Redesigning a minibinder for a deazaflavin-dependent oxidoreductase

The starting design is a 90-residue minibinder that rests its first and third helices against the target, a nitroreductase-family deazaflavin-dependent oxidoreductase from Streptosporangiales. All structures and outcomes here are computed, not measured.

Target sequence: MTSADLPPRLARMSRVPARLLSWGVPMGPLRLLRTTGRRSGLLRTAPVALLKFDGREWLVSPFGDTHWVHNVRADGRAEVGRGRRFRRVRLTEVTGGREQAVLRAYRRKFGIVPFVRDTFDARPDAPRPVFLIDPPS

Starting binder: MSEAERKLHEFKIALGGLLSELFAIRDVPPEEGERRLEKLMEKFRRFKREVEESGVPLPEDFKFVMRQFGQSLEYLAREYEEERRRRRRR

A model of the two together, with the target as the first chain:
Amino acid sequence: MTSADLPPRLARMSRVPARLLSWGVPMGPLRLLRTTGRRSGLLRTAPVALLKFDGREWLVSPFGDTHWVHNVRADGRAEVGRGRRFRRVRLTEVTGGREQAVLRAYRRKFGIVPFVRDTFDARPDAPRPVFLIDPPS
Amino acid sequence: MSEAERKLHEFKIALGGLLSELFAIRDVPPEEGERRLEKLMEKFRRFKREVEESGVPLPEDFKFVMRQFGQSLEYLAREYEEERRRRRRR
């Protein structure tokens, strides 16, 4: 089995930071992202890392087109927080040269953690959607 | 709230602080980063002793994060060593 065969295990492992964040534990740049399914109305919660880069804040999905990515593409409104403290944000997908620069910065900052680094190393060319974070409007 | 629940809450807060320091290490120049890494490794050793001495059962996901933290410290130590070697070759 290669590291490219880890998506189900990666999904299971991502629950660990989410549990700590749901307890309200401040974990540096880590947050919970809440999105709502367009058709289902179901609230989705996922752990994310806020990247500060080039004077802005960014989110990356290192696992590709996850549920929260689908939700954000349908409706860019979301909430970011931990415990009971959430703020509303607007997420806009970014592609091209800016996307690539953000991905490099993300890997450099968060790739110190084996869980994150292994994801990038397993599939270096996999799509990893990148979003700019803005205040709600 | 029981004594064990209070202690676990304290450990959660402490672990969050350690994680915050970990993610900030690369925000400073390498010499300062290495000094911070050494202090953070000492803090983690003390934290592990406190957890062990408390006898408080830890959730499995909490133990997983502790392992990831320890492995991240080792990774950073290797990265700083490689950076020192690169500078000497100049």

On binder helix 1, L19 meets target M27, F23 lies among target P29, F110, I112 and V113, and D27 forms a salt bridge with target K109. On helix 3, F64 and V65 cover target M13, V16 and L20, while Q68 and S72 hydrogen-bond to the target backbone at F115 and I112. Each round changes the current lead, the best binder so far.

Round 1. How does predicted affinity respond to R26L with V65L?

Prediction: It rises, and both changes are kept. On helix 1, R26 hydrogen-bonds to the backbone of target R108 but brings two positive charges together; leucine instead lies against target K109 and I112. On helix 3, position 65 shifts from target L20 to V16 and P17. Less repulsion or better packing could be responsible.

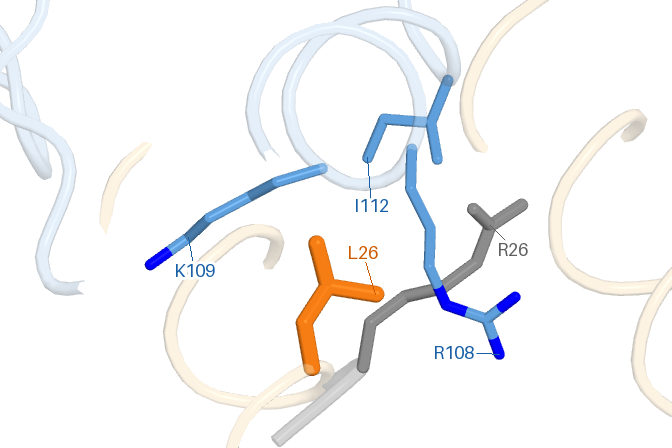
R26L beside target R108, K109 and I112, with the old side chain gray, the new one orange and target residues blue. These views use one predicted model apiece and draw its polar contacts as dashes; only those that persist from model to model count as bonds in the text.

Round 2. How does L65S look for binding?

Prediction: Poor; modelled binding deteriorates. Leucine covers target V16 and P17, whereas small, polar serine makes no lasting contact, probably leaving that nonpolar patch exposed.

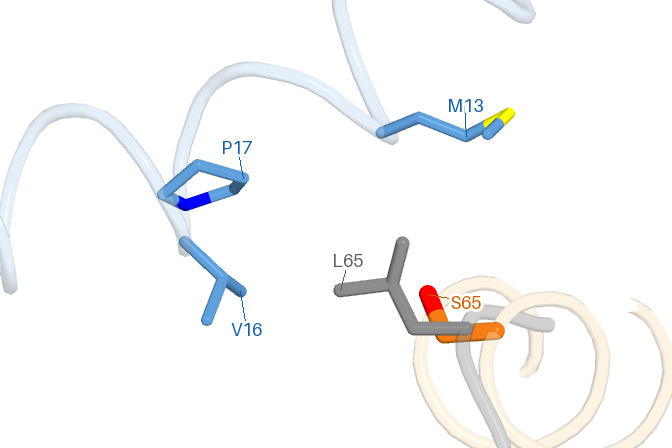
L65S with target M13, V16 and P17.

Round 3. How does G16S compare with the current lead?

Prediction: It probably matches it, and glycine stays. On helix 1, glycine only grazes target P26 and M27. Serine reaches M27, but binder L19 loses its contact there, perhaps cancelling any gain.

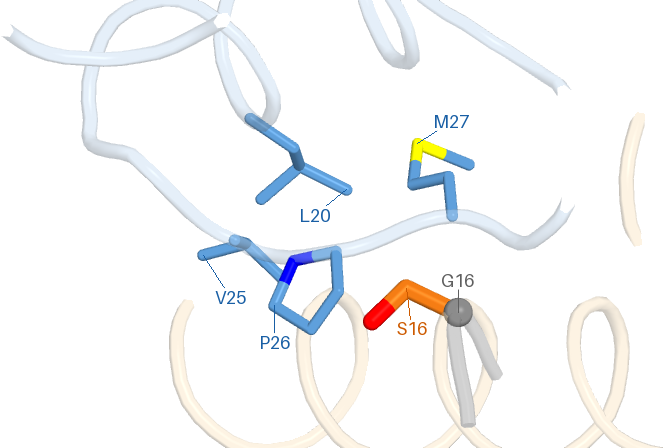
G16S near target V25, P26 and M27.

Round 4. Is the binder improved by F23K with Y75E?

Prediction: It appears not; computed binding worsens greatly. F23 sits among target P29, K109, F110 and I112, and Y75 on helix 3 meets target I112 and R117. With charges replacing both rings, the binder docks differently, K23 at target W23 and E75 at target P26 and G28.

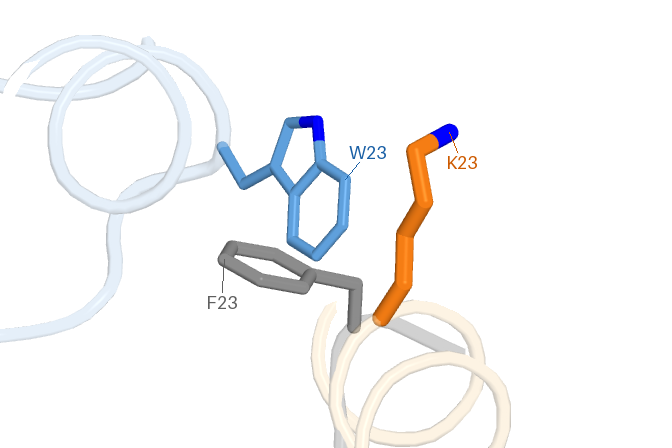
F23K and target W23, with the old binder overlaid on the new pose.

Round 5. What is the impact of F64S on binding strength?

Prediction: Expected strength decreases sharply. F64 on helix 3 spans target M13 and F115, and with serine the binder cannot be placed reliably. The large nonpolar ring seems to be an anchor.

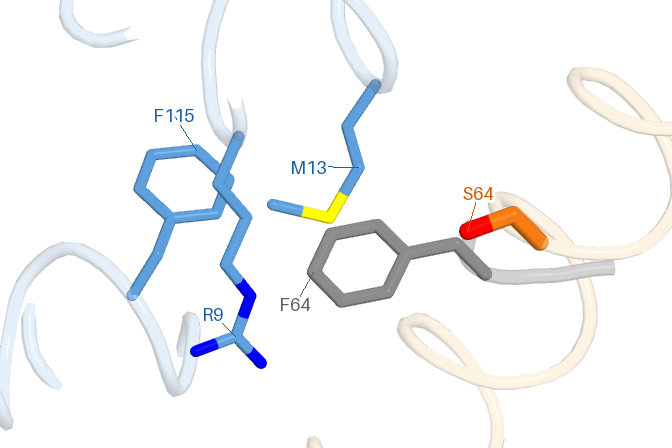
F64S with target R9, M13 and F115.

Round 6. Do D61Y and S72Y weaken or strengthen binding?

Prediction: They greatly weaken modelled binding. On helix 3, D61 touches target V16 and S72 hydrogen-bonds to the backbone of target I112. No dependable complex emerges with the tyrosines. Crowding at position 72 is plausible, but neither change is tested alone.

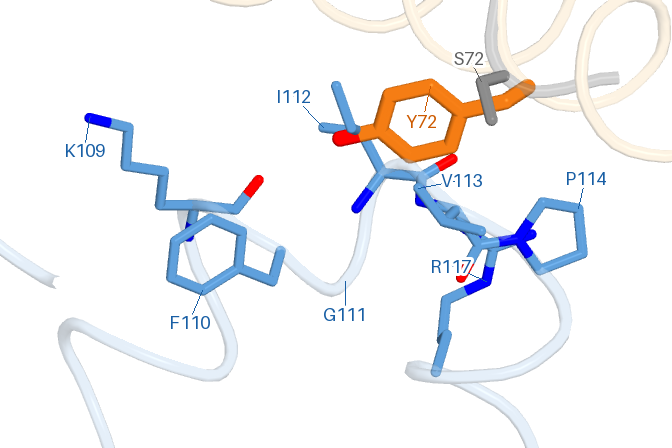
S72Y near target I112, V113 and P114, overlaid on the earlier pose.

Round 7. What happens to predicted affinity with L19A?

Prediction: It falls steeply. Leucine on helix 1 rests against target M27, while the alanine variant finds no convincing placement. A lone methyl group is probably too short to support this hydrophobic contact.

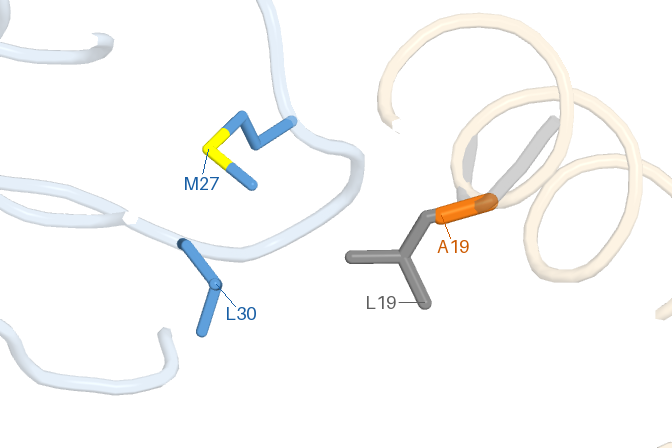
L19A with target M27 and L30, overlaid on the earlier pose.

Round 8. How do L65H, S72M and Y75Q look for binding?

Prediction: Very poor; computed binding deteriorates badly. Along helix 3, H65 keeps leucine's partners and adds a backbone hydrogen bond to target M13. M72 trades serine's hydrogen bond for nonpolar contact, Q75 loses target R117, and binder F23 loses target K109 and I112. These losses may outweigh the new bond.

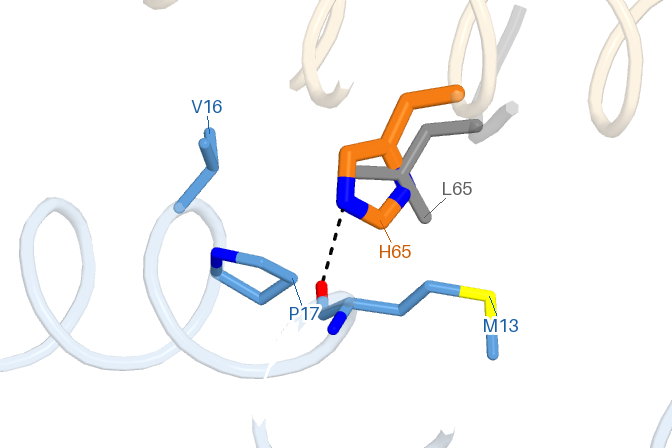
L65H beside target M13, V16 and P17.

Round 9. How does E79R fare against the current lead?

Prediction: It probably outperforms it, and is carried forward. Glutamate on helix 3 has no stable target contact, whereas arginine lies along target R108 and hydrogen-bonds to its backbone, apparently offsetting their like charges. Binder S20 also gains a backbone hydrogen bond to target P26.

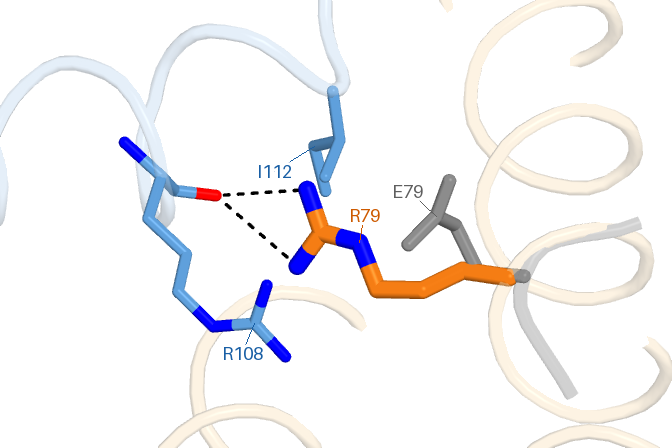
E79R with target R108 and I112.

Round 10. Do L19P, D27V and D61L improve the binder?

Prediction: It appears not; expected binding is far worse. The original residues meet target M27, K109 and V16 respectively, and the variant has no trustworthy placement. Proline may distort helix 1, and valine cannot keep the salt bridge, but the effects cannot be separated.

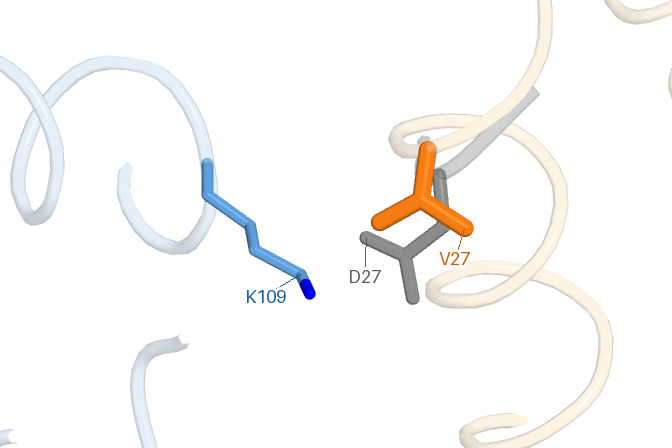
D27V and target K109, overlaid on the earlier pose.

Round 11. What do L22H and Q68H do to binding strength?

Prediction: Modelled strength decreases. H22 on helix 1 still touches target I112, and H68 on helix 3 keeps the backbone hydrogen bond to target F115 while adding M13 and V113. However, binder D61, Q71 and S72 lose packing contacts, suggesting a poorer fit along helix 3.

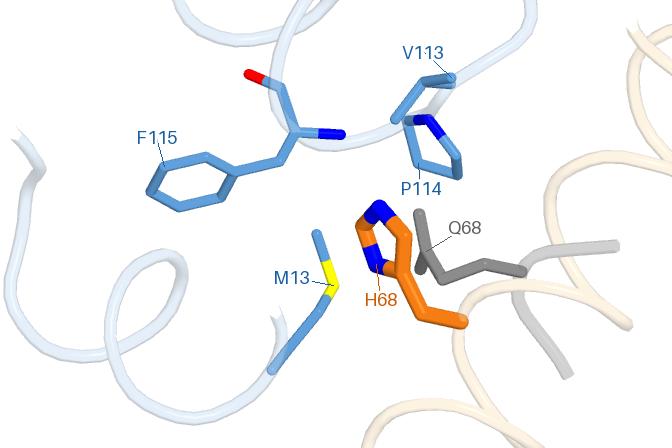
Q68H among target M13, V113, P114 and F115.

Round 12. Do G16A, L19V and S20T weaken or strengthen binding?

Prediction: They strengthen computed binding, and all are kept. On helix 1, alanine settles against target M27, which glycine only brushes, and valine preserves leucine's contact there. Threonine drops the hydrogen bond to target P26 but keeps the one to G28 and nestles against it. Together they may fit this loop more closely.

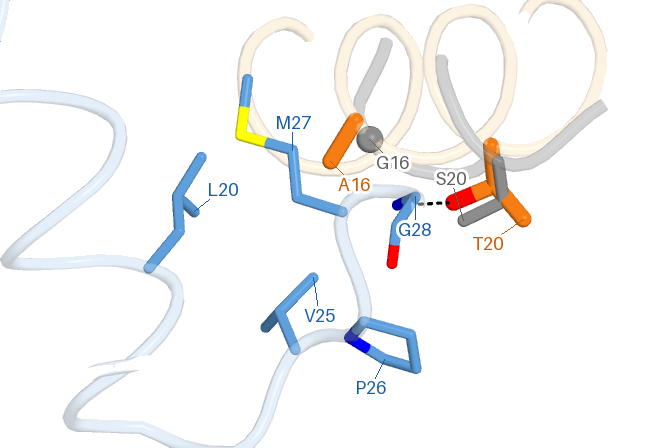
S20T and G16A along target P26, M27 and G28.

Round 13. How does predicted affinity move with L65M and R79E?

Prediction: It falls. Methionine retains leucine's contact with target V16 and adds P17. Glutamate loses target R108, and the salt bridge from binder E83 to that arginine also disappears. Those losses are a possible cause, though methionine may contribute.

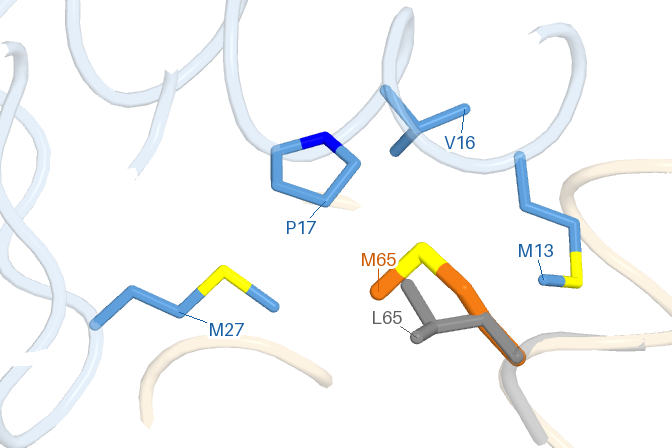
L65M with target M13, V16 and P17.

Round 14. How do F23V, Q71L and S72I look for binding?

Prediction: Very poor; modelled binding deteriorates severely. The changes remove the ring beside target F110, the glutamine against target P114 and the hydroxyl at target I112. The resulting complex is too uncertain to show which matters most.

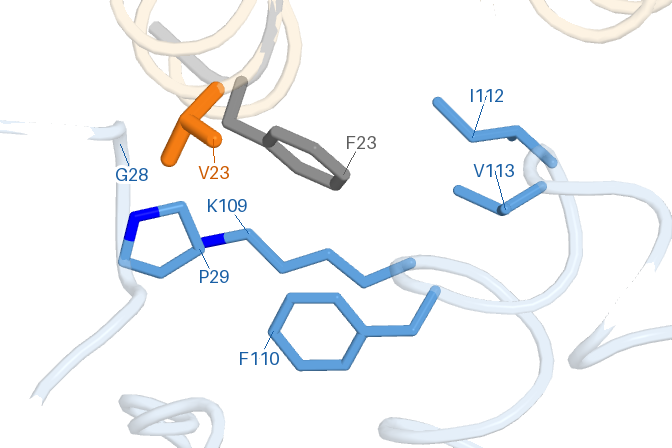
F23V near target P29, F110 and I112, overlaid on the earlier pose.

Round 15. How does A16V measure up to the current lead?

Prediction: It probably underperforms by a wide margin. Valine keeps alanine's contact with target M27 and adds L20, but binder H9, I13 and V19 lose target W23, V25 and M27 respectively. The branched side chain may wedge helix 1 away.

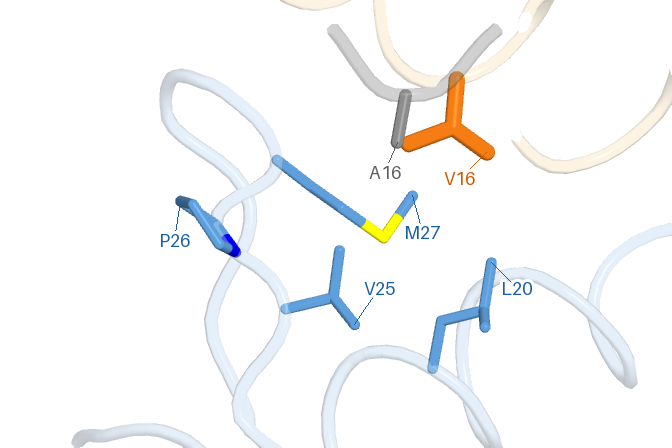
A16V beside target L20, V25 and M27.

Round 16. Is the binder improved by F23E, Q71W and Y75T?

Prediction: It appears not; computed binding worsens drastically. In the current lead, F23 and Y75 both touch target I112, and Q71 meets target P114. The variant has no credible docking, perhaps because polar replacements suit that hydrophobic surface poorly.

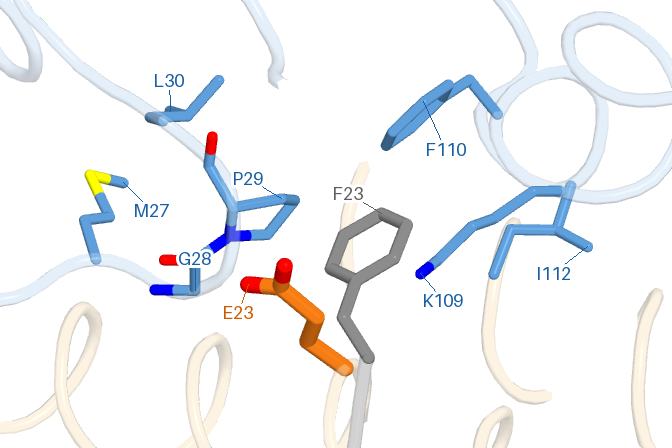
F23E near target P29, F110 and I112, overlaid on the earlier pose.

Round 17. How do K12L, Q71G and R79E affect binding strength?

Prediction: Expected strength is about the same, so the current lead stays. On helix 1, leucine trades lysine's contacts with target V16 and L20 for W23 and removes a like charge near target R19. G71 only skims target P114, and E79 again loses target R108. Gains and losses may balance.

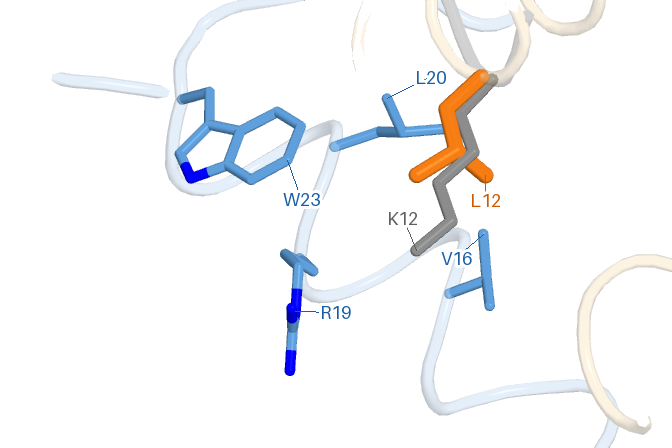
K12L with target V16, R19, L20 and W23.

Round 18. Do H9F and R79E weaken or strengthen binding?

Prediction: They weaken modelled binding greatly. H9 on helix 1 touches target W23 and R79 holds target R108, but the variant cannot be positioned with confidence. Milder results with R79E elsewhere point to H9F or the pairing; the contacts do not explain why.

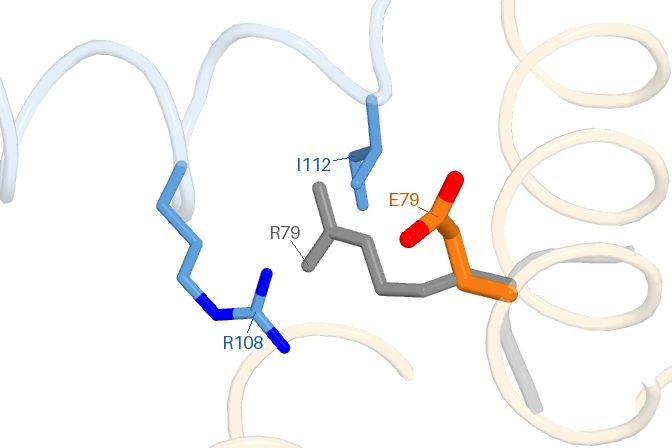
R79E with target R108 and I112, overlaid on the earlier pose.

The best design overall comes from round 12 and carries G16A, L19V, S20T, R26L, V65L and E79R. It is predicted to be far better than the start, with a confidently modelled interface.

Final binder: MSEAERKLHEFKIALAGLVTELFAILDVPPEEGERRLEKLMEKFRRFKREVEESGVPLPEDFKFLMRQFGQSLEYLARRYEEERRRRRRR

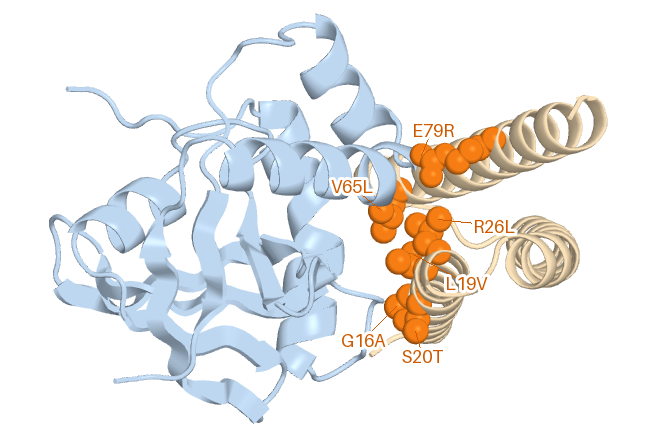
The final complex, with the target pale blue, the binder pale orange and side chains that differ from the start as orange spheres.

For this target, the predictions favor hydrophobic anchors on both binder helices: F23 beside target P29, F110 and I112, F64 across target M13 and F115, and L65 at target V16. Against target M27, they favor a small residue at binder position 16 and leucine or valine at 19.

Around these anchors, the favored design has L26 and D27 at target K109, Y75 at target I112 and H9 at target W23. It hydrogen-bonds to the target backbone through T20, Q68, S72 and R79, although among these surrounding positions only 79 is tested alone. The predictions argue against valine at 16, alanine at 19 and serine at 64 or 65. Less directly, combined changes warn against losing the rings at 23 and 75, adding bulk at 72 or putting proline into helix 1.